# A nanobody against a Streptomyces RNase A-like domain

A leucine on a target loop was the busiest residue of this site, touched by three side chains of the starting nanobody. The target is an RNase A-like domain-containing protein from Streptomyces, and the binder is a 124-residue VHH. No binding measurements enter this account; every structure and effect is a computed prediction.

Target sequence: MDKHVGKTDAQLAQRLRDQADDNNNWPERRKPMTGGSSSFKDMPDAQRLTEHNLRSEQSEIDTWLATNPPEGKTQAFTSPAPHDEVSGRYVSKQPTPDPGSPGSTIPGTGYKDHGLDAKAVDVKNVKTILKCDSRLDPPYIIYTSMPAP

Starting binder: QVQLVESGGGLVQPGGSLRLSCAASGFTISLYNMGWFRQDPGKEREFVAALGWFGGNTAYADSVKGRFTISRDNAKNTLYLQMNNPKPEDTAVYYCARGNFFSYSLTAEGYNYWGQGTQVTVSS

Predicted starting complex, target first:
């Protein structure tokens, strides 16, 4: 189903391993690794939080569309979840900086250091990727959406 | 538990109009991408129109653009296809379909629930 909805912490870490294994086994098909793997709690949260993110970014979306982006062009739009709420869970590739201890990281985080034992953390932003699609009016689709640090 | 029930099909004259309805139950229609497809006997289902869950984005097959309008009434949990100026080529069984959560598709593979269909016949 959707890779950013309803995933457990273990599934988030597993996704990073699957991506790394795919890159190692088929190096000619390598994809840039993302900064991490994240998931909304469930589909109602995903839709509510994505709607809020896109409404918060409406002016930026309008500006982007006014540039007449080429067919298939993607653009990311990121904003905080409403009311400082947690948007979802996130397993980072690198250790996660600790906001309460500058210069330090949160113990147990980072897939590179801990593999499948990497600790997930709560995040509070939502990132939605729109893709230009001239078959629609307005000419975009929601390509994907995810909780973000 | 998810059901889509089409109605409003029938015989219509060229240049007239017809409105198809799709009553949804078991889910809230405004939370899903929705579509209309049509099918001639012996052929694959053809995309007609789609309506996105966010932003009201619409897409239409070139053959119907400017003549057909997709819409929904959230209070009635119902999807519509307004067919203006129908042509004999629009004769088909019309199907209402519900898509995946975030994916927005203009092909039948992106839709996982389907109604039974309603026949539209445009006299020649």
């Amino acid at each position: 189903m959707d890779k950013h909805v309803g995933k457990t912490d273990a599934q988030l870490a597993q996704r990073l391993r699957d991506q790394a294994d795919d890159n190692n086994n088929w190096p000619e098909r390598r994809k840039p690794m993302t900064g991490g793997s994240s998931s909304f709690k469930d589909m109602p949260d995903a839709q509510r939080l994505t709607e809020h993110n896109l409404r918060s970014e409406q002016s930026e979306i309008d500006t982007w569309l006014a540039t007449n982006p080429p067919e298939g062009k993607t653009q990311a739009f990121t904003s905080p979840a409403p009311h400082d709420e947690v948007s979802g869970r996130y397993v980072s590739k690198q250790p996660t900086p600790d906001p309460g201890s500058p210069g330090s990281t949160i113990p147990g985080t980072g897939y590179k250091d801990h593999g499948l034992d990497a600790k997930a953390v709560d995040v509070k932003n939502v990132k939605t990727i729109l893709k230009c699609d001239s078959r629609l009016d307005p000419p975009y689709i929601i390509y994907t959406s995810m909780p973000a640090p | 538990q998810v059901q889509l029930v089409e109605s409003g099909g029938g015989l219509v004259q060229p240049g007239g109009s017809l409105r198809l309805s799709c009553a949804a139950s078991g889910f809230t229609i405004s939370l899903y991408n929705m579509g209309w497809f049509r099918q001639d006997p012996g052929k694959e289902r053809e995309f007609v129109a789609a309506l996105g869950w966010f932003g009201g984005n619409t897409a239409y097959a070139d053959s119907v653009k400017g003549r057909f309008t997709i819409s929904r009434d959230n209070a009635k949990n119902t999807l519509y296809l307004q067919m203006n100026n129908p042509k004999p080529e629009d004769t088909a069984v019309y199907y209402c379909a519900r898509g995946n959560f975030f994916s927005y598709s203009l092909t039948a593979e992106g839709y996982n629930y389907w109604g039974q269909g309603t026949q539209v016949t445009v006299s020649s």

Numbering runs sequentially along each chain and follows no antibody scheme. The target presented a helical face from Met43 to Arg55, beside a loop and strand from Arg135 to Ser145. Each candidate was made from the best design so far and compared with it.

## CDR2 across the helix and loop

The first candidate carried Trp53→Phe + Asn57→Gly. The binder's Trp53 had rested on target Thr50 and Ile142. Its Asn57 had lain against target Leu136, Pro138 and Tyr140, hydrogen bonding to the backbone of the last two. The predicted verdict was a severely impaired binder, and the starting design stayed. No reliable binding position emerged. A smaller ring and the loss of the amide could each have loosened CDR2, but their effects could not be separated.

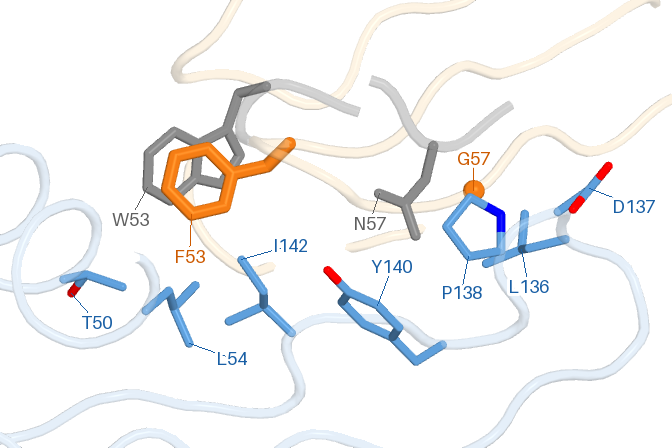
Trp53→Phe + Asn57→Gly near target Thr50, Leu136, Pro138, Tyr140 and Ile142, with old side chains gray, new ones orange and target residues blue. The close-ups each come from a single predicted structure, whose polar contacts are dashed; the description keeps to bonds found in a majority of the models.

## CDR1 at the helix

Leu31→Lys changed a CDR1 residue that had touched target Gln47 and bonded to it through the backbone. Computed against the starting design, the outcome was positive for binding, and this became the best design so far. Lysine kept both contacts and added a salt bridge to target Glu51. Its long chain probably supplied similar packing while delivering a positive charge to the acid.

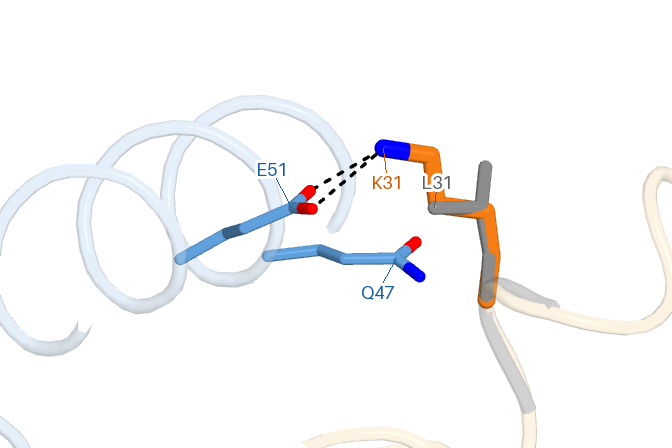
Leu31→Lys beside target Gln47 and Glu51, with the old binder laid onto the new pose.

## CDR3 from the helix to the loop

Phe102→Leu replaced a CDR3 ring that, in the Lys31 design, lay against target Met1, Met43, Ala46 and Thr50. Predicted binding was on par with the best design so far, and the mutation was not kept. Leucine only grazed target Thr50, Ile142 and Ser145, suggesting that the ring's wider contact contributed little overall.

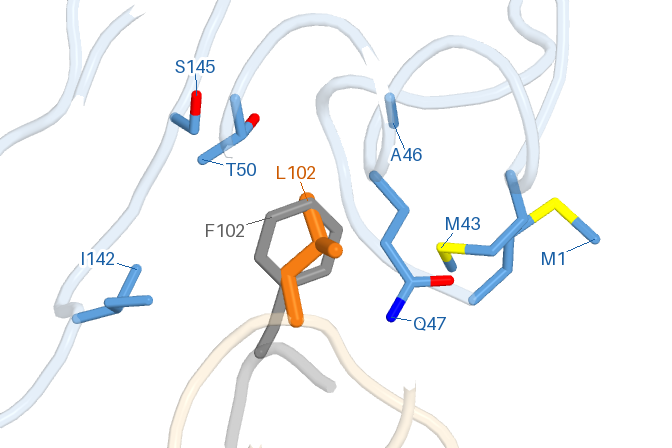
Phe102→Leu among target Met1, Met43, Ala46, Thr50, Ile142 and Ser145.

Phe102→Tyr added a hydroxyl to that same ring. In the model, this candidate looked like neither a better nor a worse binder, so phenylalanine stayed. Tyrosine touched target Met1 and Met43, and the binder's Phe101 also reached Met1. The hydroxyl apparently found no useful partner.

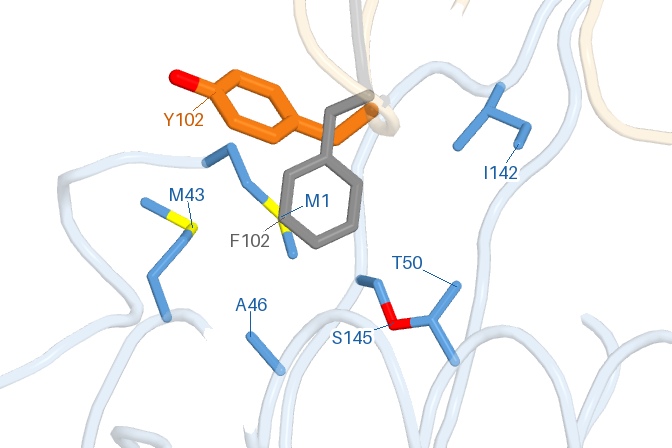
Phe102→Tyr with target Met1, Met43, Ala46 and Thr50.

Leu106→Asp put an acid where the binder's leucine had leaned on target Arg135. The computed verdict was an equivalent binder, and leucine was retained. Aspartate did form a salt bridge with Arg135. The cost of stripping water from the charges, together with the lost packing, may have cancelled its value.

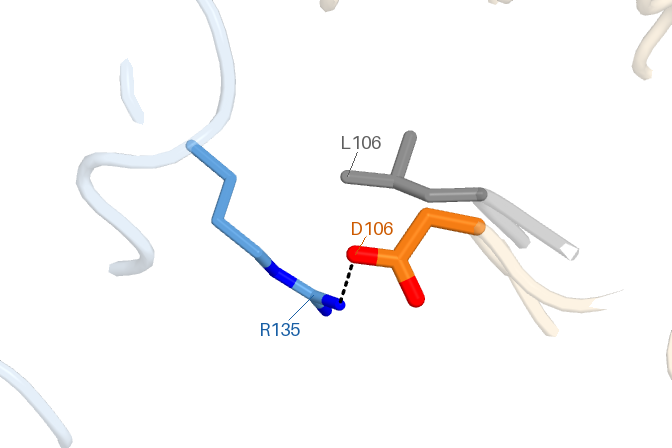
Leu106→Asp beside target Arg135.

Phe102→Leu + Tyr104→Leu removed two CDR3 rings, the first from target Met1, Met43, Ala46 and Thr50, the second from target Leu136 and Ile141. The computed outcome was favorable for binding, and both mutations were carried forward with Lys31. Leu102 settled on target Ile142 and Leu104 on Leu136, while the binder's Asn57 regained packing against Tyr140. Compact hydrophobic side chains may have seated the loop more comfortably. Since Phe102→Leu alone had been neutral, the gain likely involved position 104, though whether it needed both mutations was untested.

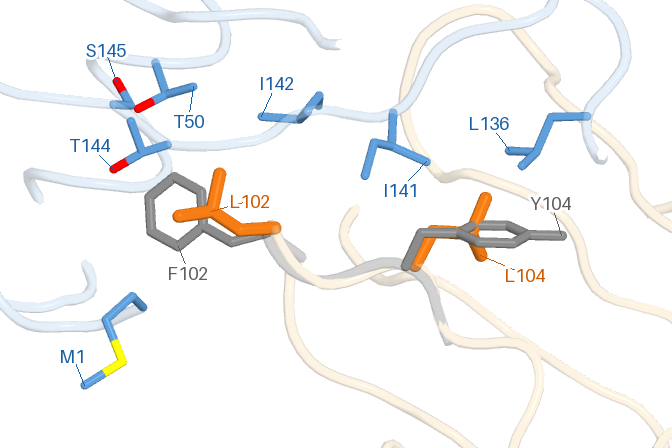
Phe102→Leu + Tyr104→Leu near target Thr50, Leu136, Ile141 and Ile142.

Phe101→Thr + Leu102→Thr introduced two small polar residues into CDR3. Phe101 had covered target Met43, Ala46, Gln47 and Thr50, and Leu102 had rested on Ile142. Predicted binding was far worse than that of the best design so far, and the pair was dropped. Thr101 made no lasting contact and Thr102 just brushed Ile142. The binder's Trp53 shifted from target Leu54 to Gln47 and Thr50, and Asn57 lost its Pro138 hydrogen bond and Tyr140 packing. Having no sizeable hydrophobic group at either position may have unsettled the interface, but neither mutation could be blamed individually.

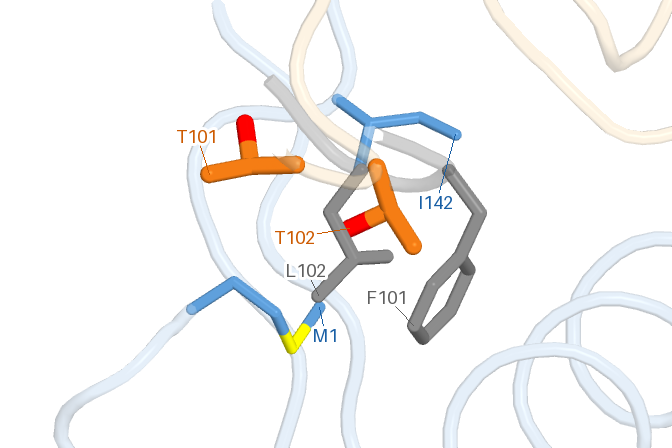
Phe101→Thr + Leu102→Thr with target Met1 and Ile142, the old binder laid onto the new pose.

Leu106→Pro revisited the binder residue lying against target Arg135. This candidate looked like a worse binder in the prediction and was set aside. Proline still touched Arg135, but the binder's Asn57 no longer packed on Tyr140. Because aspartate had been tolerated, proline's constraint on the backbone was a likelier cause than the loss of leucine.

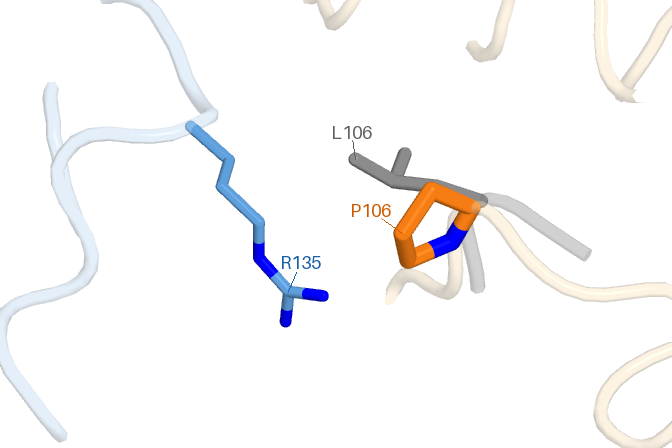
Leu106→Pro beside target Arg135.

## The far end of the helix

Phe54→Glu exchanged the CDR2 ring resting on target Leu54 and Arg55 for an acid. The predicted verdict was a greatly impaired binder, so the ring stayed. Glutamate made only glancing contact with Arg55, without a salt bridge, and the binder's Asn57 lost its packing on Tyr140. The patch seemed to need nonpolar cover for the leucine and the arginine's hydrocarbon stem, which an opposite charge could not provide.

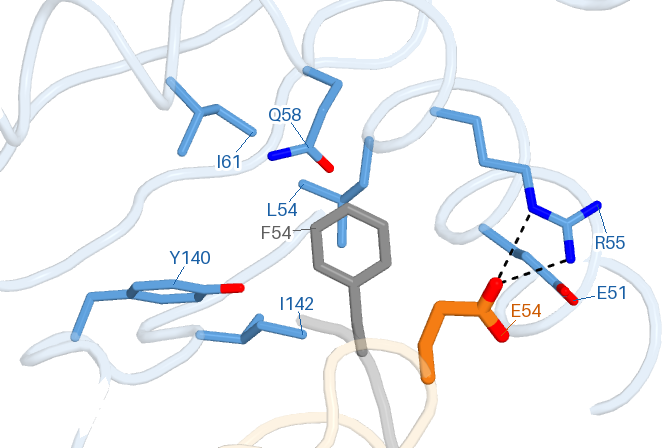
Phe54→Glu near target Glu51, Leu54, Arg55 and Gln58.

## The loop and strand junction

Leu104→Ile moved the branch point of the binder side chain touching target Leu136. Computed against the best design so far, the outcome was flat for binding, and leucine remained. Isoleucine reached both Leu136 and Ile141, and the binder's Tyr32 gained a hydrogen bond to target Gln47. Either aliphatic shape apparently served, and the added contacts brought no evident benefit.

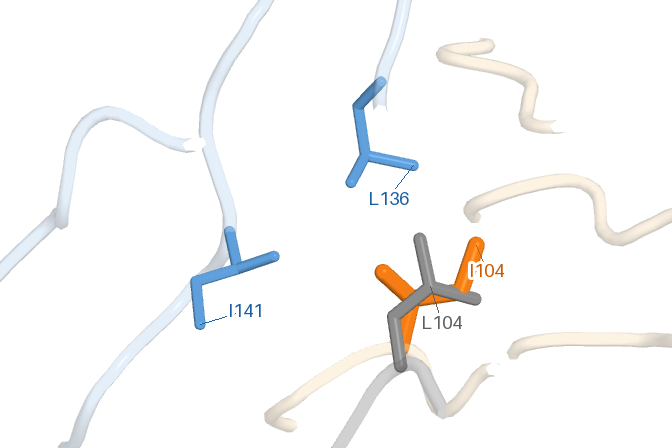
Leu104→Ile with target Leu136 and Ile141.

## CDR1 and CDR2 along the helix

Lys31→Leu restored the original CDR1 residue in place of the lysine bonded to target Gln47 and paired with Glu51. Predicted binding was worse than that of the best design so far, which kept its lysine. Leucine scarcely reached Gln47, both polar links vanished, and the binder's Trp53 traded target Leu54 for Thr50. This supported the inference that the Glu51 salt bridge mattered.

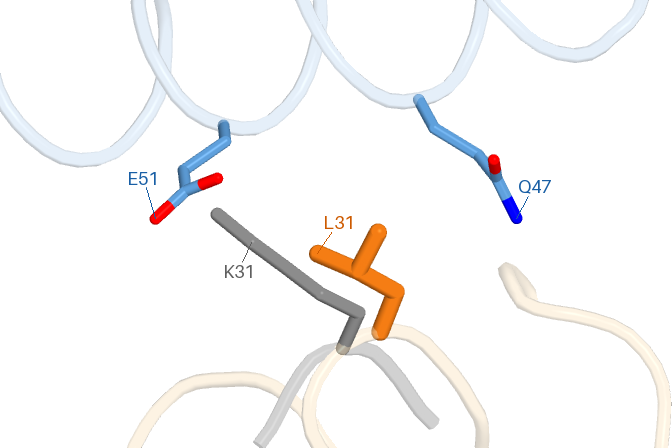
Lys31→Leu beside target Gln47 and Glu51.

Phe54→Gly removed the binder side chain covering target Leu54 and Arg55. The candidate looked like a far worse binder in the model and was discarded. Glycine held no stable contact, the binder's Trp53 picked up target Thr50, and Asn57 again lost its Tyr140 packing. As with glutamate, uncovering the nonpolar patch was the probable cause, perhaps compounded by glycine's flexibility.

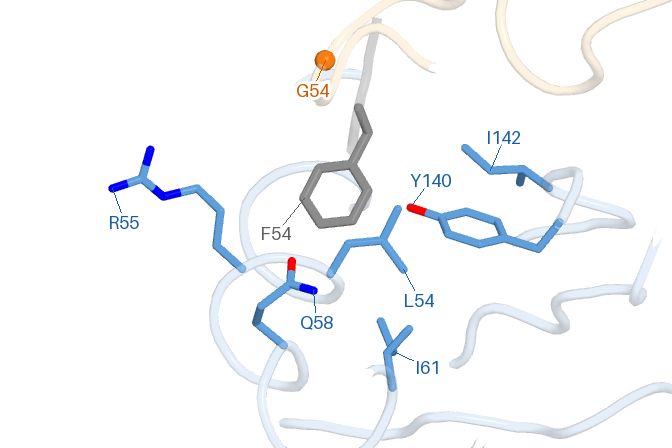
Phe54→Gly near target Leu54, Arg55, Gln58 and Tyr140.

Tyr32→Phe took the hydroxyl off a CDR1 residue that only skimmed target Gln47. The computed verdict was an equivalent binder, and tyrosine stayed. Phenylalanine touched Gln47 just as lightly, as might be expected at the rim of an interface.

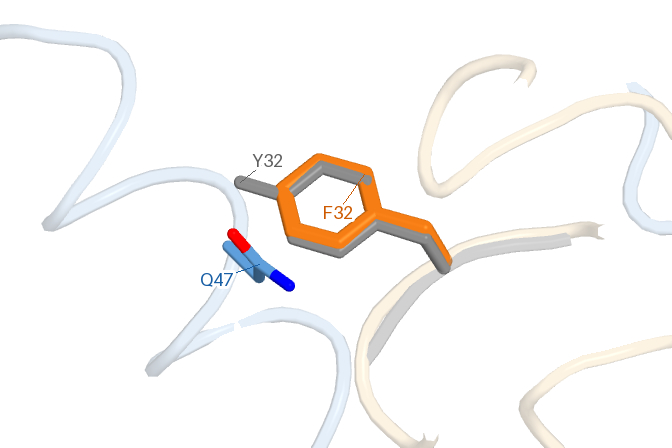
Tyr32→Phe beside target Gln47.

## CDR3 at the edges of the site

Phe101→Asp placed an acid where the binder's ring had covered target Met43, Ala46, Gln47 and Thr50. The computed outcome was positive for binding, and the mutation joined the best design so far. Asp101 lay near target Asp2, a like charge, so its own contacts did not explain the gain. The binder's Trp53 moved from target Leu54 onto Gln47 and Thr50, while Lys31 exchanged its backbone bond to Gln47 for packing. Leu102 now occupied the helical patch vacated by the ring. That repacking may have helped, and would have been harder in the double threonine candidate, which lacked the leucine.

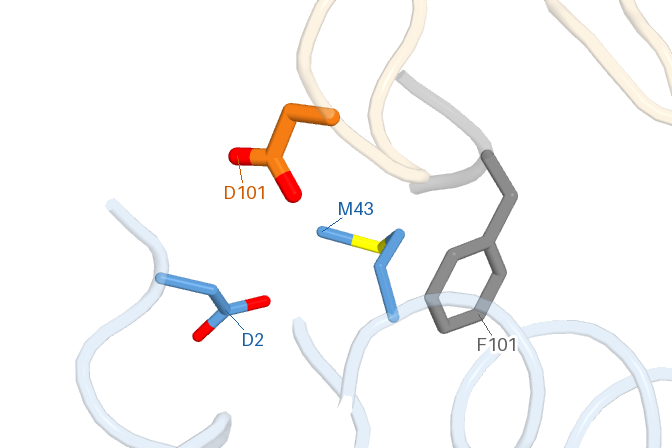
Phe101→Asp with target Asp2 and Met43, the old binder laid onto the new pose.

Leu106→Gln offered a neutral polar side chain in place of the leucine on target Arg135. Predicted binding matched that of the best design so far, and the mutation was not adopted. Glutamine still lay against Arg135, the binder's Ser103 gained contact with target Ile141, and Asp101 was no longer close to Asp2. Position 106 again seemed fairly indifferent to polarity.

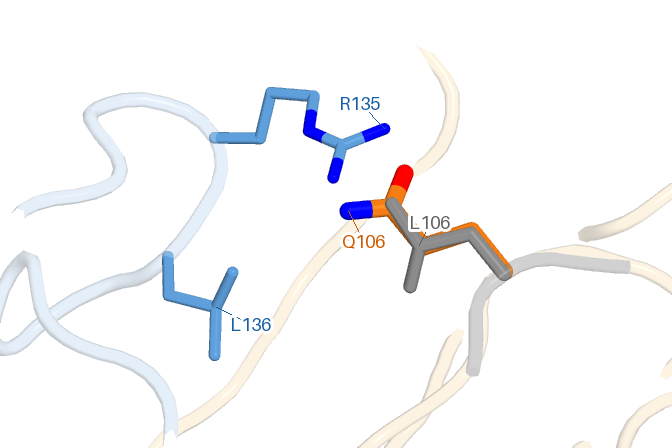
Leu106→Gln with target Arg135 and Leu136.

## The resulting interface

The best design overall carried Leu31→Lys + Phe101→Asp + Phe102→Leu + Tyr104→Leu. It was predicted to bind far better than the starting nanobody, with a confidently modelled interface.

Final binder: QVQLVESGGGLVQPGGSLRLSCAASGFTISKYNMGWFRQDPGKEREFVAALGWFGGNTAYADSVKGRFTISRDNAKNTLYLQMNNPKPEDTAVYYCARGNDLSLSLTAEGYNYWGQGTQVTVSS

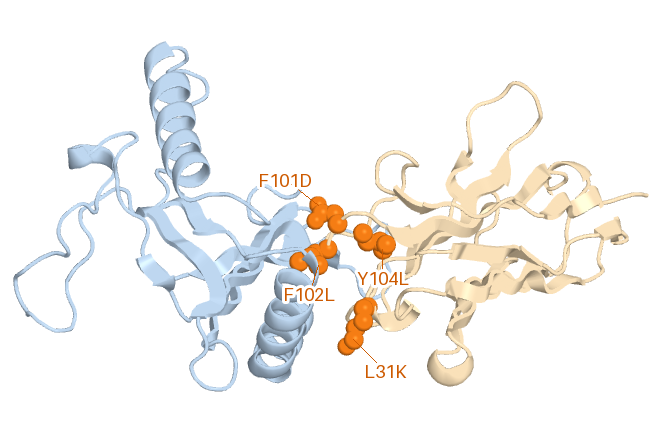
The final complex, with the target pale blue, the binder pale orange and side chains that differ from the start as orange spheres.

## What the target wants

Along the helix, the predictions favored a lysine at binder position 31 to pair with target Glu51, and a large hydrophobic side chain, here Phe54, over target Leu54 and Arg55. They also favored preserving Trp53 and Asn57, although these were only tested together. Trp53 spanned target Gln47, Thr50, Glu51 and Ile142, while Asn57 bonded to the backbone of Pro138 and Tyr140. Two unmutated binder residues added backbone-directed hydrogen bonds, Thr58 to target Asp137 and Ser103 to Ile142.

In CDR3, the predictions favored leucine at 102 against the Met43 to Thr50 patch, and leucine or isoleucine at 104 against target Leu136 and Ile141. With those leucines present, aspartate was preferred to phenylalanine at 101, for uncertain reasons. Positions 32 and 106 allowed some latitude, and a salt bridge to target Arg135 offered no predicted advantage. The choices to avoid were glutamate or glycine at 54, proline at 106, paired threonines at 101 and 102, and Trp53→Phe + Asn57→Gly.